A lysine near the end of the target chain is the landmark of this site: its long side chain and its backbone meet both the framework and the CDR3 loop of the starting nanobody (VHH). The target is the MPN domain of UPF0758 protein CPF_2399 from Clostridium perfringens. All structures and binding outcomes here are computed rather than measured.

Target sequence: KISKPSDVAKLVLDELRMLRQEVLILINLDTKNKVISKKEIFKGGLNSSLVHPREIFREAVKDSAASIIICHNHPSGDPTPSRDDINITTRLKECGKMMGIELLDHLIIGDNRFISLKEKDIL

Starting nanobody: EVQLVESGGGLVQPGGSLTLSCAASGFTWSSNIMAWYRQAPGKKRELVAYITRDGETIYMDSVKGRFTISRDNAKNSVYLQMNSLRAEDTAVYYCAKWEYYDIGSYAPRRVYWGQGTLVTVSS

In silico complex, binder last:
């Protein structure tokens, strides 16, 4: 059950913090904020033109997600959001509103640190 | 102790310009992300722009092209140049310093806030 950003970080930490390339993970949640599934959607440099809402929400719909969280890592170890991270987040937020599948948070994972875009009021 | 002191707010006519300043102390200046937020009456506080330690700037769509964030590392200061002001820009503007979650400690989210400076755009 997910109630705070660190709950999500625990789910993905070991798998993301050691990677040499950017990976985006989709976490599908039910109406009670329990994790339905955790899926790798994209591998490689994160770019708003390469991360299509269609890919994210297709998987969310397939698993009957009530809401979603996305996570990705920065191989540099610095979780500071880039312009593309902001753009992707904004696009997915708007698409989620239209689809009725809320984007609850976007976590950016560094070496020993992470940022929640929800807690920075970007979402 | 982190201290952020905003100044430069005031009353301005639509189409006018204003520069906000934020003097910062109590932390290592060169390793931080600084941001401006605003809170209009009766609304949630929202991110306006942020600037990374390397000087990369990111703006929310509502202010892009009209506002410019900058930093002066010699003076430990961050600025928000606001041009082409509109009535909807009326708000209390806050300087903020971002913190990260430390993965090992899972410490609560922290954003350090100034006291705010009022900007009123009135015809």
């Amino acid at each position: 059950k997910i109630s705070k950003p660190s709950d999500v970080a625990k789910l993905v930490l070991d798998e993301l913090r050691m990677l040499r390339q950017e990976v985006l993970i989709l976490i599908n949640l039910d109406t009670k904020n329990k994790v339905i599934s955790k899926k790798e959607i994209f591998k490689g440099g994160l770019n708003s033109s390469l991360v299509h809402p269609r890919e994210i929400f297709r998987e969310a719909v397939k698993d009957s997600a009530a809401s979603i969280i996305i996570c990705h890592n920065h191989p540099s170890g610095d979780p500071t959001p880039s312009r593309d991270d902001i753009n992707i987040t904004t696009r997915l937020k708007e698409c989620g509103k239209m689809m009725g599948i809320e984007l609850l948070d976007h976590l950016i994972i560094g070496d020993n640190r992470f940022i929640s875009l929800k807690e920075k009021d970007i979402l | 102790e982190v201290q952020l002191v905003e100044s430069g707010g005031g009353l301005v006519q639509p189409g006018g310009s204003l520069t906000l300043s934020c003097a910062a102390s109590g932390f290592t200046w060169s390793s931080n992300i600084m941001a401006w937020y605003r809170q209009a009456p009766g609304k949630k506080r929202e991110l306006v722009a942020y600037i990374t330690r390397d000087g990369e700037t990111i703006y929310m769509d509502s202010v892009k092209g009209r506002f410019t964030i900058s930093r002066d590392n010699a003076k430990n200061s961050v600025y928000l140049q606001m041009n082409s002001l509109r009535a909807e820009d009326t708000a209390v503007y806050y300087c903020a310093k971002w913190e990260y979650y430390d993965i090992g400690s899972y410490a609560p989210r922290r954003v350090y806030w100034g006291q705010g400076t009022l900007v009123t755009v009135s015809s």

Numbering runs sequentially along each chain, without an antibody scheme, and the landmark is target Lys120. The site also takes in a loop around Thr80 and Pro81, a helix bearing Arg83 and Ile86, the stretch from Asn112 to Ile115, and a helix running from Pro5 to Leu13. Each mutant is made from the best design so far, the incumbent, and compared with it.

## Mutant 1: W98R

The predicted outcome of W98R for engagement of the target is a large loss. Binder Trp98, in CDR3, rests against target Pro81 and Lys120; with arginine, the complex cannot be modelled reliably. Trading a broad aromatic surface for a positive charge beside a lysine is the likely cause. Trp98 stays.

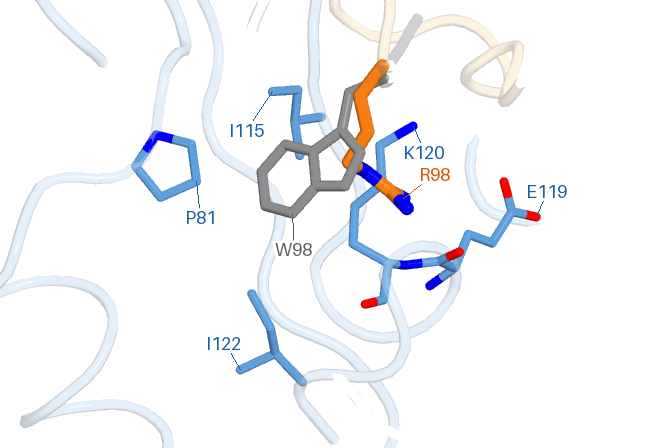
W98R laid onto the earlier design's pose, with the old side chain gray, the new one orange and target residues, including Pro81 and Lys120, blue. In every panel, a dashed line is a polar contact in that particular model; a bond that most other predictions lack is treated as absent in the text.

## Mutant 2: I33V

After I33V, the binder is predicted to hold the target more tightly than the incumbent does. In CDR1, Ile33 presses on target Thr80, whereas valine, one carbon smaller, only grazes it. Binder Trp98 gains contact with target Ile115, so the trimming may let neighbouring side chains settle. Val33 is carried forward.

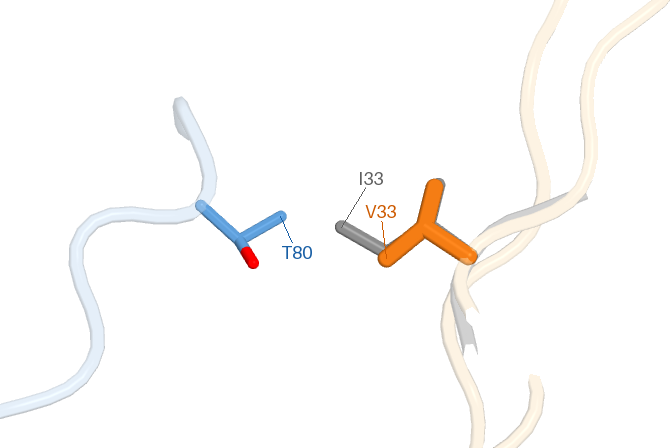
I33V beside target Thr80.

## Mutant 3: Y50H

The computed verdict on Y50H is detrimental. Tyr50, in CDR2, hydrogen-bonds to the backbone of target Pro81 and lies against Pro81 and Ile86. Histidine scarcely reaches either, and is probably too short for the job. Binder Ile58 gains contact with target Arg83, but framework residues Tyr37 and Met60 lose packing. Tyr50 is retained.

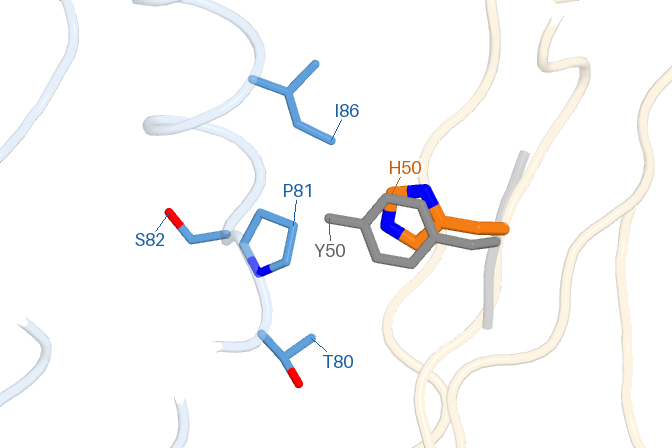
Y50H with target Thr80, Pro81, Ser82 and Ile86.

## Mutant 4: Y50R

The Y50R mutant shows greatly reduced predicted binding. No dependable binding geometry emerges, so there are no new contacts to inspect. A flexible, charged side chain presumably makes a poor substitute for a ring lying on the target's nonpolar Pro81 and Ile86. The incumbent stands.

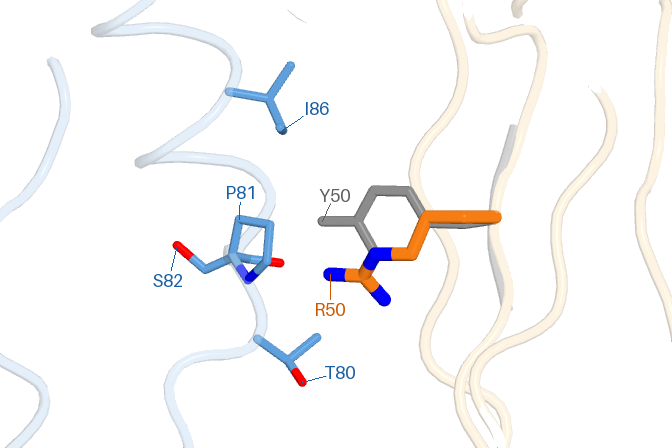
Y50R laid onto the earlier design's pose, near target Pro81 and Ile86.

## Mutant 5: Y100P

For modelled engagement of the target, Y100P is a severe loss. Tyr100, in CDR3, contacts target Pro79, Arg113 and Ile115 and hydrogen-bonds to Thr80. The proline mutant cannot be placed on the target with confidence. Proline removes both ring and hydroxyl, and its restricted backbone may also distort the loop. The replacement is dropped.

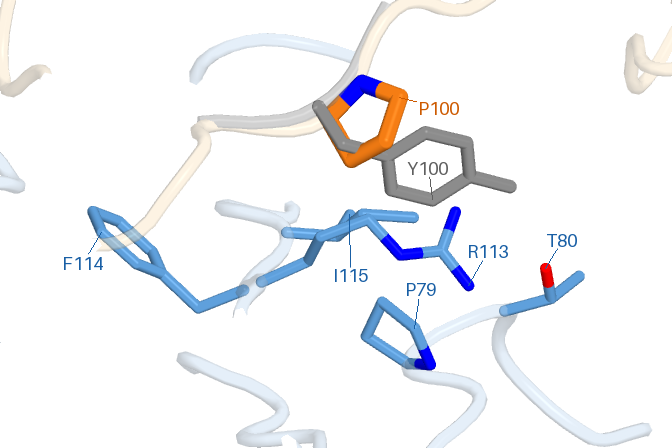
Y100P among target Pro79, Thr80, Arg113 and Ile115.

## Mutant 6: Y50V

After Y50V, the binder's expected grip is looser than the incumbent's. Valine makes no lasting target contact, giving up the tyrosine's packing and its bond to target Pro81. Binder Glu56 and Ile58 gain contacts on the target's Arg83 helix, while Tyr37 and Met60 in the framework lose packing. Hydrophobicity without reach seems insufficient, and Tyr50 stays.

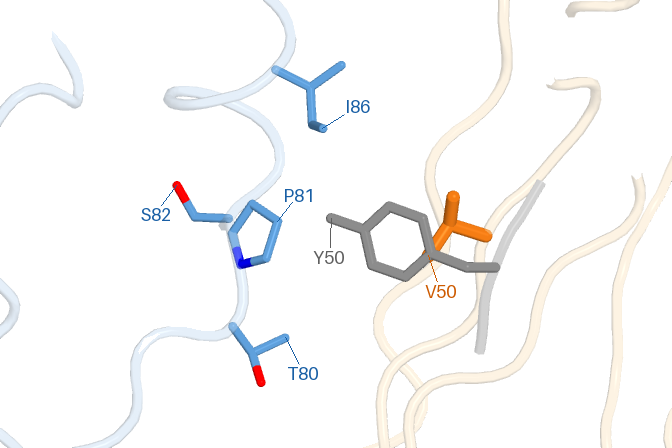
Y50V facing target Pro81 and Ile86.

## Mutant 7: Y100T

Y100T is judged detrimental in the prediction. Of the tyrosine's target partners, threonine keeps only Ile115; its hydroxyl probably sits too near the backbone to reach Thr80. Binder Arg110 picks up target Glu119 and Lys120, but binder Trp98, Tyr101 and Tyr106 all shed packing. Tyr100 is kept.

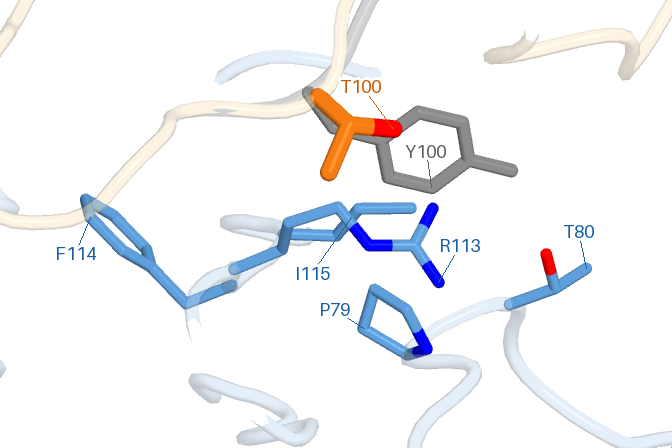
Y100T with target Pro79, Thr80, Arg113 and Ile115.

## Mutant 8: Y106M

The Y106M mutant shows improved predicted binding. Tyr106, in CDR3, lies against target Ser6, Lys10, Leu13 and Phe114. Methionine keeps these and adds Ala9, while binder Ile58 gains contact with target Arg83. A flexible nonpolar chain may suit this helix face better than a rigid ring does. Met106 joins the incumbent.

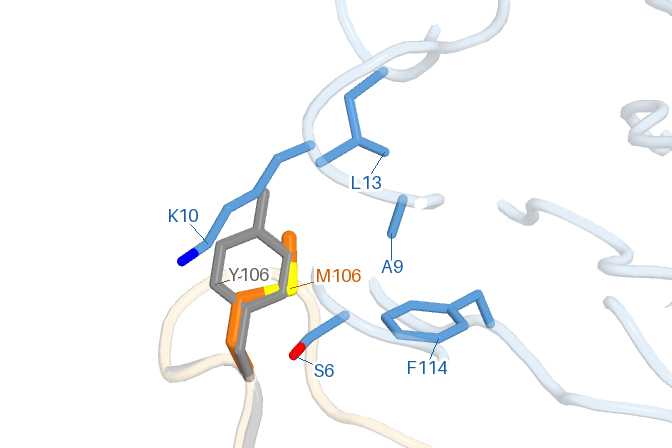
Y106M against target Ser6, Ala9, Lys10, Leu13 and Phe114.

## Mutant 9: Y100W

The computed outcome of Y100W for target engagement is a loss. Tryptophan preserves the packing against target Pro79, Arg113 and Ile115, but the hydrogen bond to Thr80 disappears. This suggests that the tyrosine hydroxyl matters, although the larger ring could carry a cost of its own. Tyr100 remains.

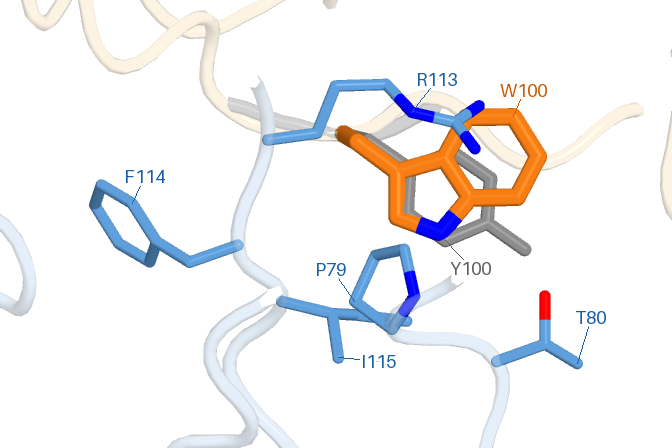
Y100W beside target Pro79, Thr80, Arg113 and Ile115.

## Mutant 10: I103L

After I103L, the binder is predicted to hold on about as tightly as the incumbent. At this CDR3 position, both residues touch target Leu13, Asn112 and Arg113, and leucine exchanges Arg17 for Phe114. The backbone-to-backbone hydrogen bond with target Asn112 survives, which may explain the tolerance. Ile103 stays.

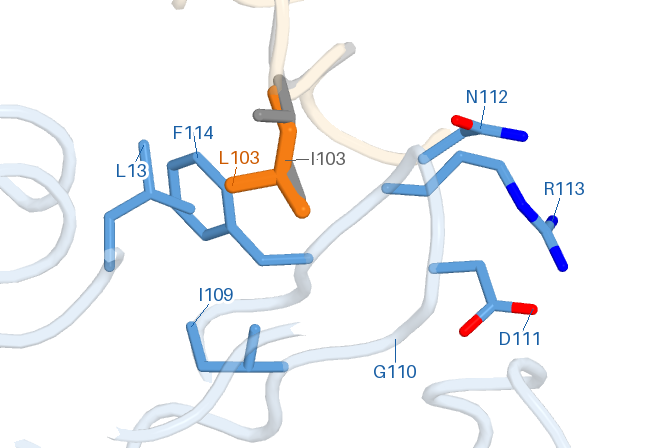
I103L near target Leu13, Asn112, Arg113 and Phe114.

## Mutant 11: V111D

The computed verdict on V111D is beneficial. Binder Val111, in CDR3, simply leans on target Lys120. Aspartate maintains that contact and adds a salt bridge to it. A polar group is plausibly a better neighbour for the lysine's charged tip than valine's methyl groups are. The replacement is carried forward.

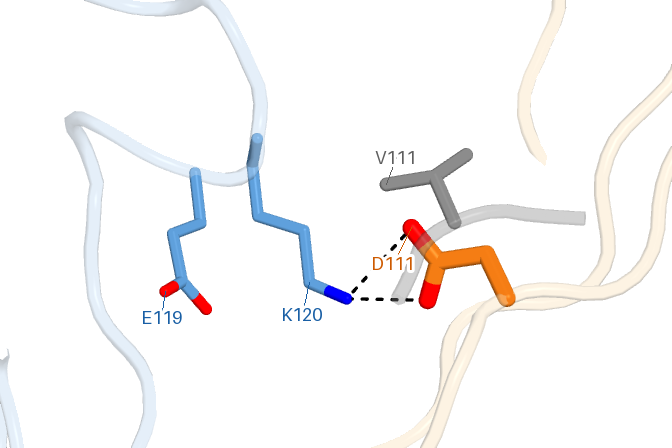
V111D next to target Glu119 and Lys120.

## Mutant 12: I103T

The I103T mutant shows essentially unchanged predicted binding. Threonine loses the isoleucine's contact with target Arg17 but keeps Leu13, Asn112 and Arg113. It also preserves the backbone pairing with Asn112 and adds a side-chain hydrogen bond to that residue's backbone. Gain and loss may cancel, and Ile103 is retained.

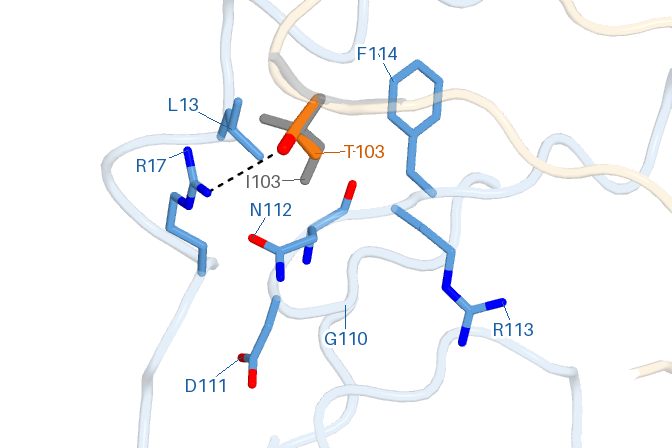
I103T near target Leu13, Arg17, Asn112 and Arg113.

## Mutant 13: E99D

For predicted engagement of the target, E99D is a loss. Both glutamate and aspartate at this CDR3 position hydrogen-bond to target Lys120 through their backbone, so the local contacts do not explain the result. Binder Tyr50 loses its packing against target Pro81, hinting at an indirect shift. Glu99 stays.

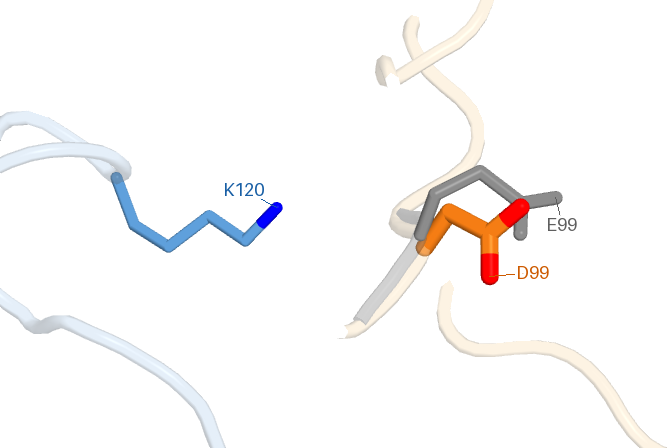
E99D beside target Lys120.

## Mutant 14: T57P

After T57P, the modelled grip is about as tight as the incumbent's. Thr57, in CDR2, hydrogen-bonds to target Arg83 through its backbone, and proline does the same. That arginine loses its salt bridge with binder Glu56 and its contact with binder Ile58, and the binder's positive Lys64 comes close, all at little apparent cost. Thr57 is kept.

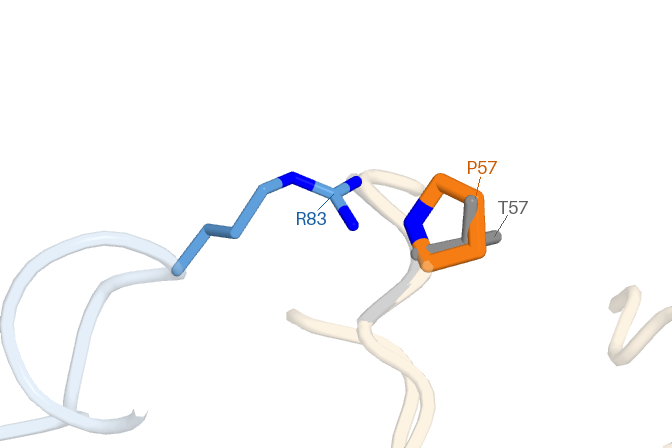
T57P beside target Arg83.

## Mutant 15: M106L

M106L is judged inconsequential in the prediction. Methionine touches target Ser6, Ala9, Lys10, Leu13 and Phe114, whereas leucine keeps only Lys10. The contacts do not account for the tie, and they caution against crediting Ala9 for methionine's advantage over tyrosine. Being aliphatic and less bulky may matter more. Met106 remains.

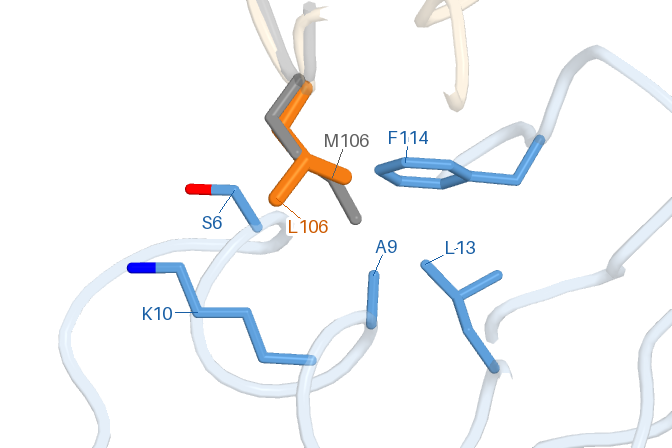
M106L against target Ser6, Ala9, Lys10, Leu13 and Phe114.

## Mutant 16: D111Q

The D111Q mutant shows about the same predicted binding as the incumbent. Glutamine gives up the salt bridge and only brushes target Lys120, while binder Lys44 comes near the like-charged target Lys118. The bridge therefore looks dispensable, and the earlier gain may come from exchanging valine for something polar. The binder keeps Asp111.

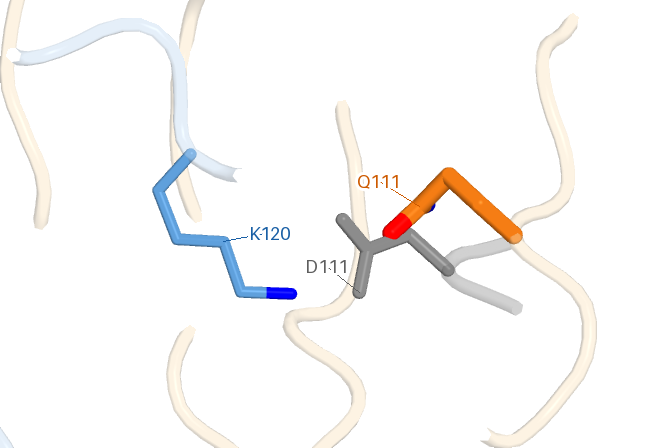
D111Q next to target Lys120.

## Mutant 17: Y100T

The predicted outcome of Y100T, now in a binder carrying Met106 and Asp111, is again a loss. Threonine contacts target Arg113 and Ile115 but forfeits Pro79 and the hydrogen bond to Thr80. Binder Arg109 also approaches the similarly positive target Arg113. The preference for tyrosine holds in both backgrounds, and Tyr100 stays.

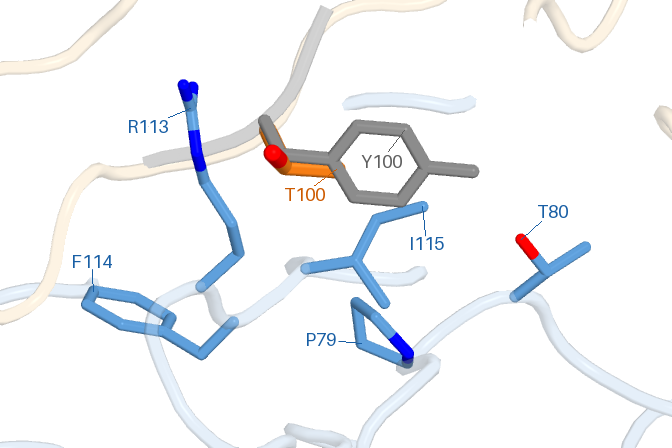
Y100T among target Pro79, Thr80, Arg113 and Ile115.

## Mutant 18: T57Y

After T57Y, the binder is expected to hold the target about as tightly as the incumbent does. The backbone hydrogen bond to target Arg83 is lost, and tyrosine finds no stable partner. That bond evidently contributes little in the model. The incumbent is unchanged.

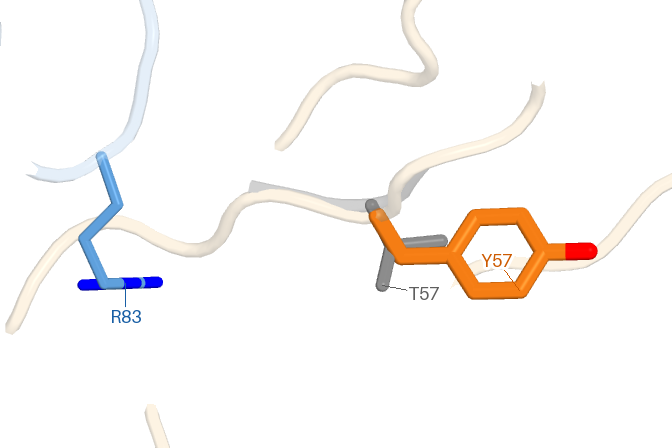
T57Y near target Arg83.

## What this target wants

The best design overall carries I33V, Y106M and V111D. It is predicted to bind far better than the start, and its interface is modelled with confidence.

Final nanobody: EVQLVESGGGLVQPGGSLTLSCAASGFTWSSNVMAWYRQAPGKKRELVAYITRDGETIYMDSVKGRFTISRDNAKNSVYLQMNSLRAEDTAVYYCAKWEYYDIGSMAPRRDYWGQGTLVTVSS

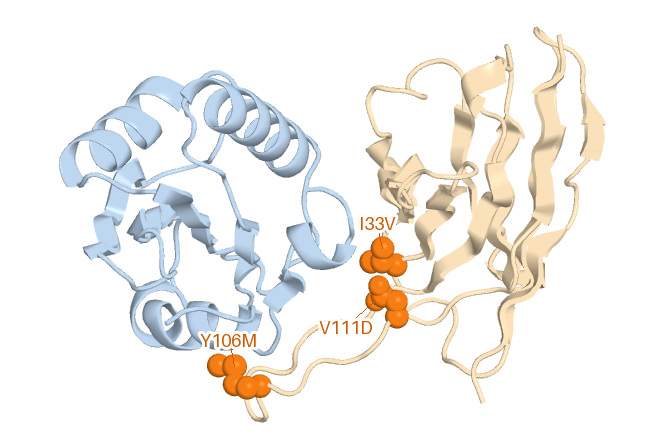
The whole final complex, with the target pale blue, the binder pale orange and the side chains changed by I33V, Y106M and V111D as orange spheres.

The predictions favor an aromatic core on the binder. Trp98 spans target Pro81, Ile115 and Lys120, while Tyr50 and Tyr100 each combine ring packing with a hydrogen bond to the target's Thr80–Pro81 loop. Every replacement tried at these positions lowers predicted binding. Binder Tyr37 and Tyr101 also pack and hydrogen-bond against the target, though their contributions are untested.

Around that core, the predictions favor the smaller valine at binder position 33, glutamate over aspartate at 99, an aliphatic methionine or leucine at 106, and a polar aspartate or glutamine at 111, facing target Lys120. Binder positions 57 and 103 accept the alternatives tried. The changes to avoid are shortening the tyrosine at 50 or 100, enlarging the one at 100 and, above all, placing arginine at 50 or 98 or proline at 100.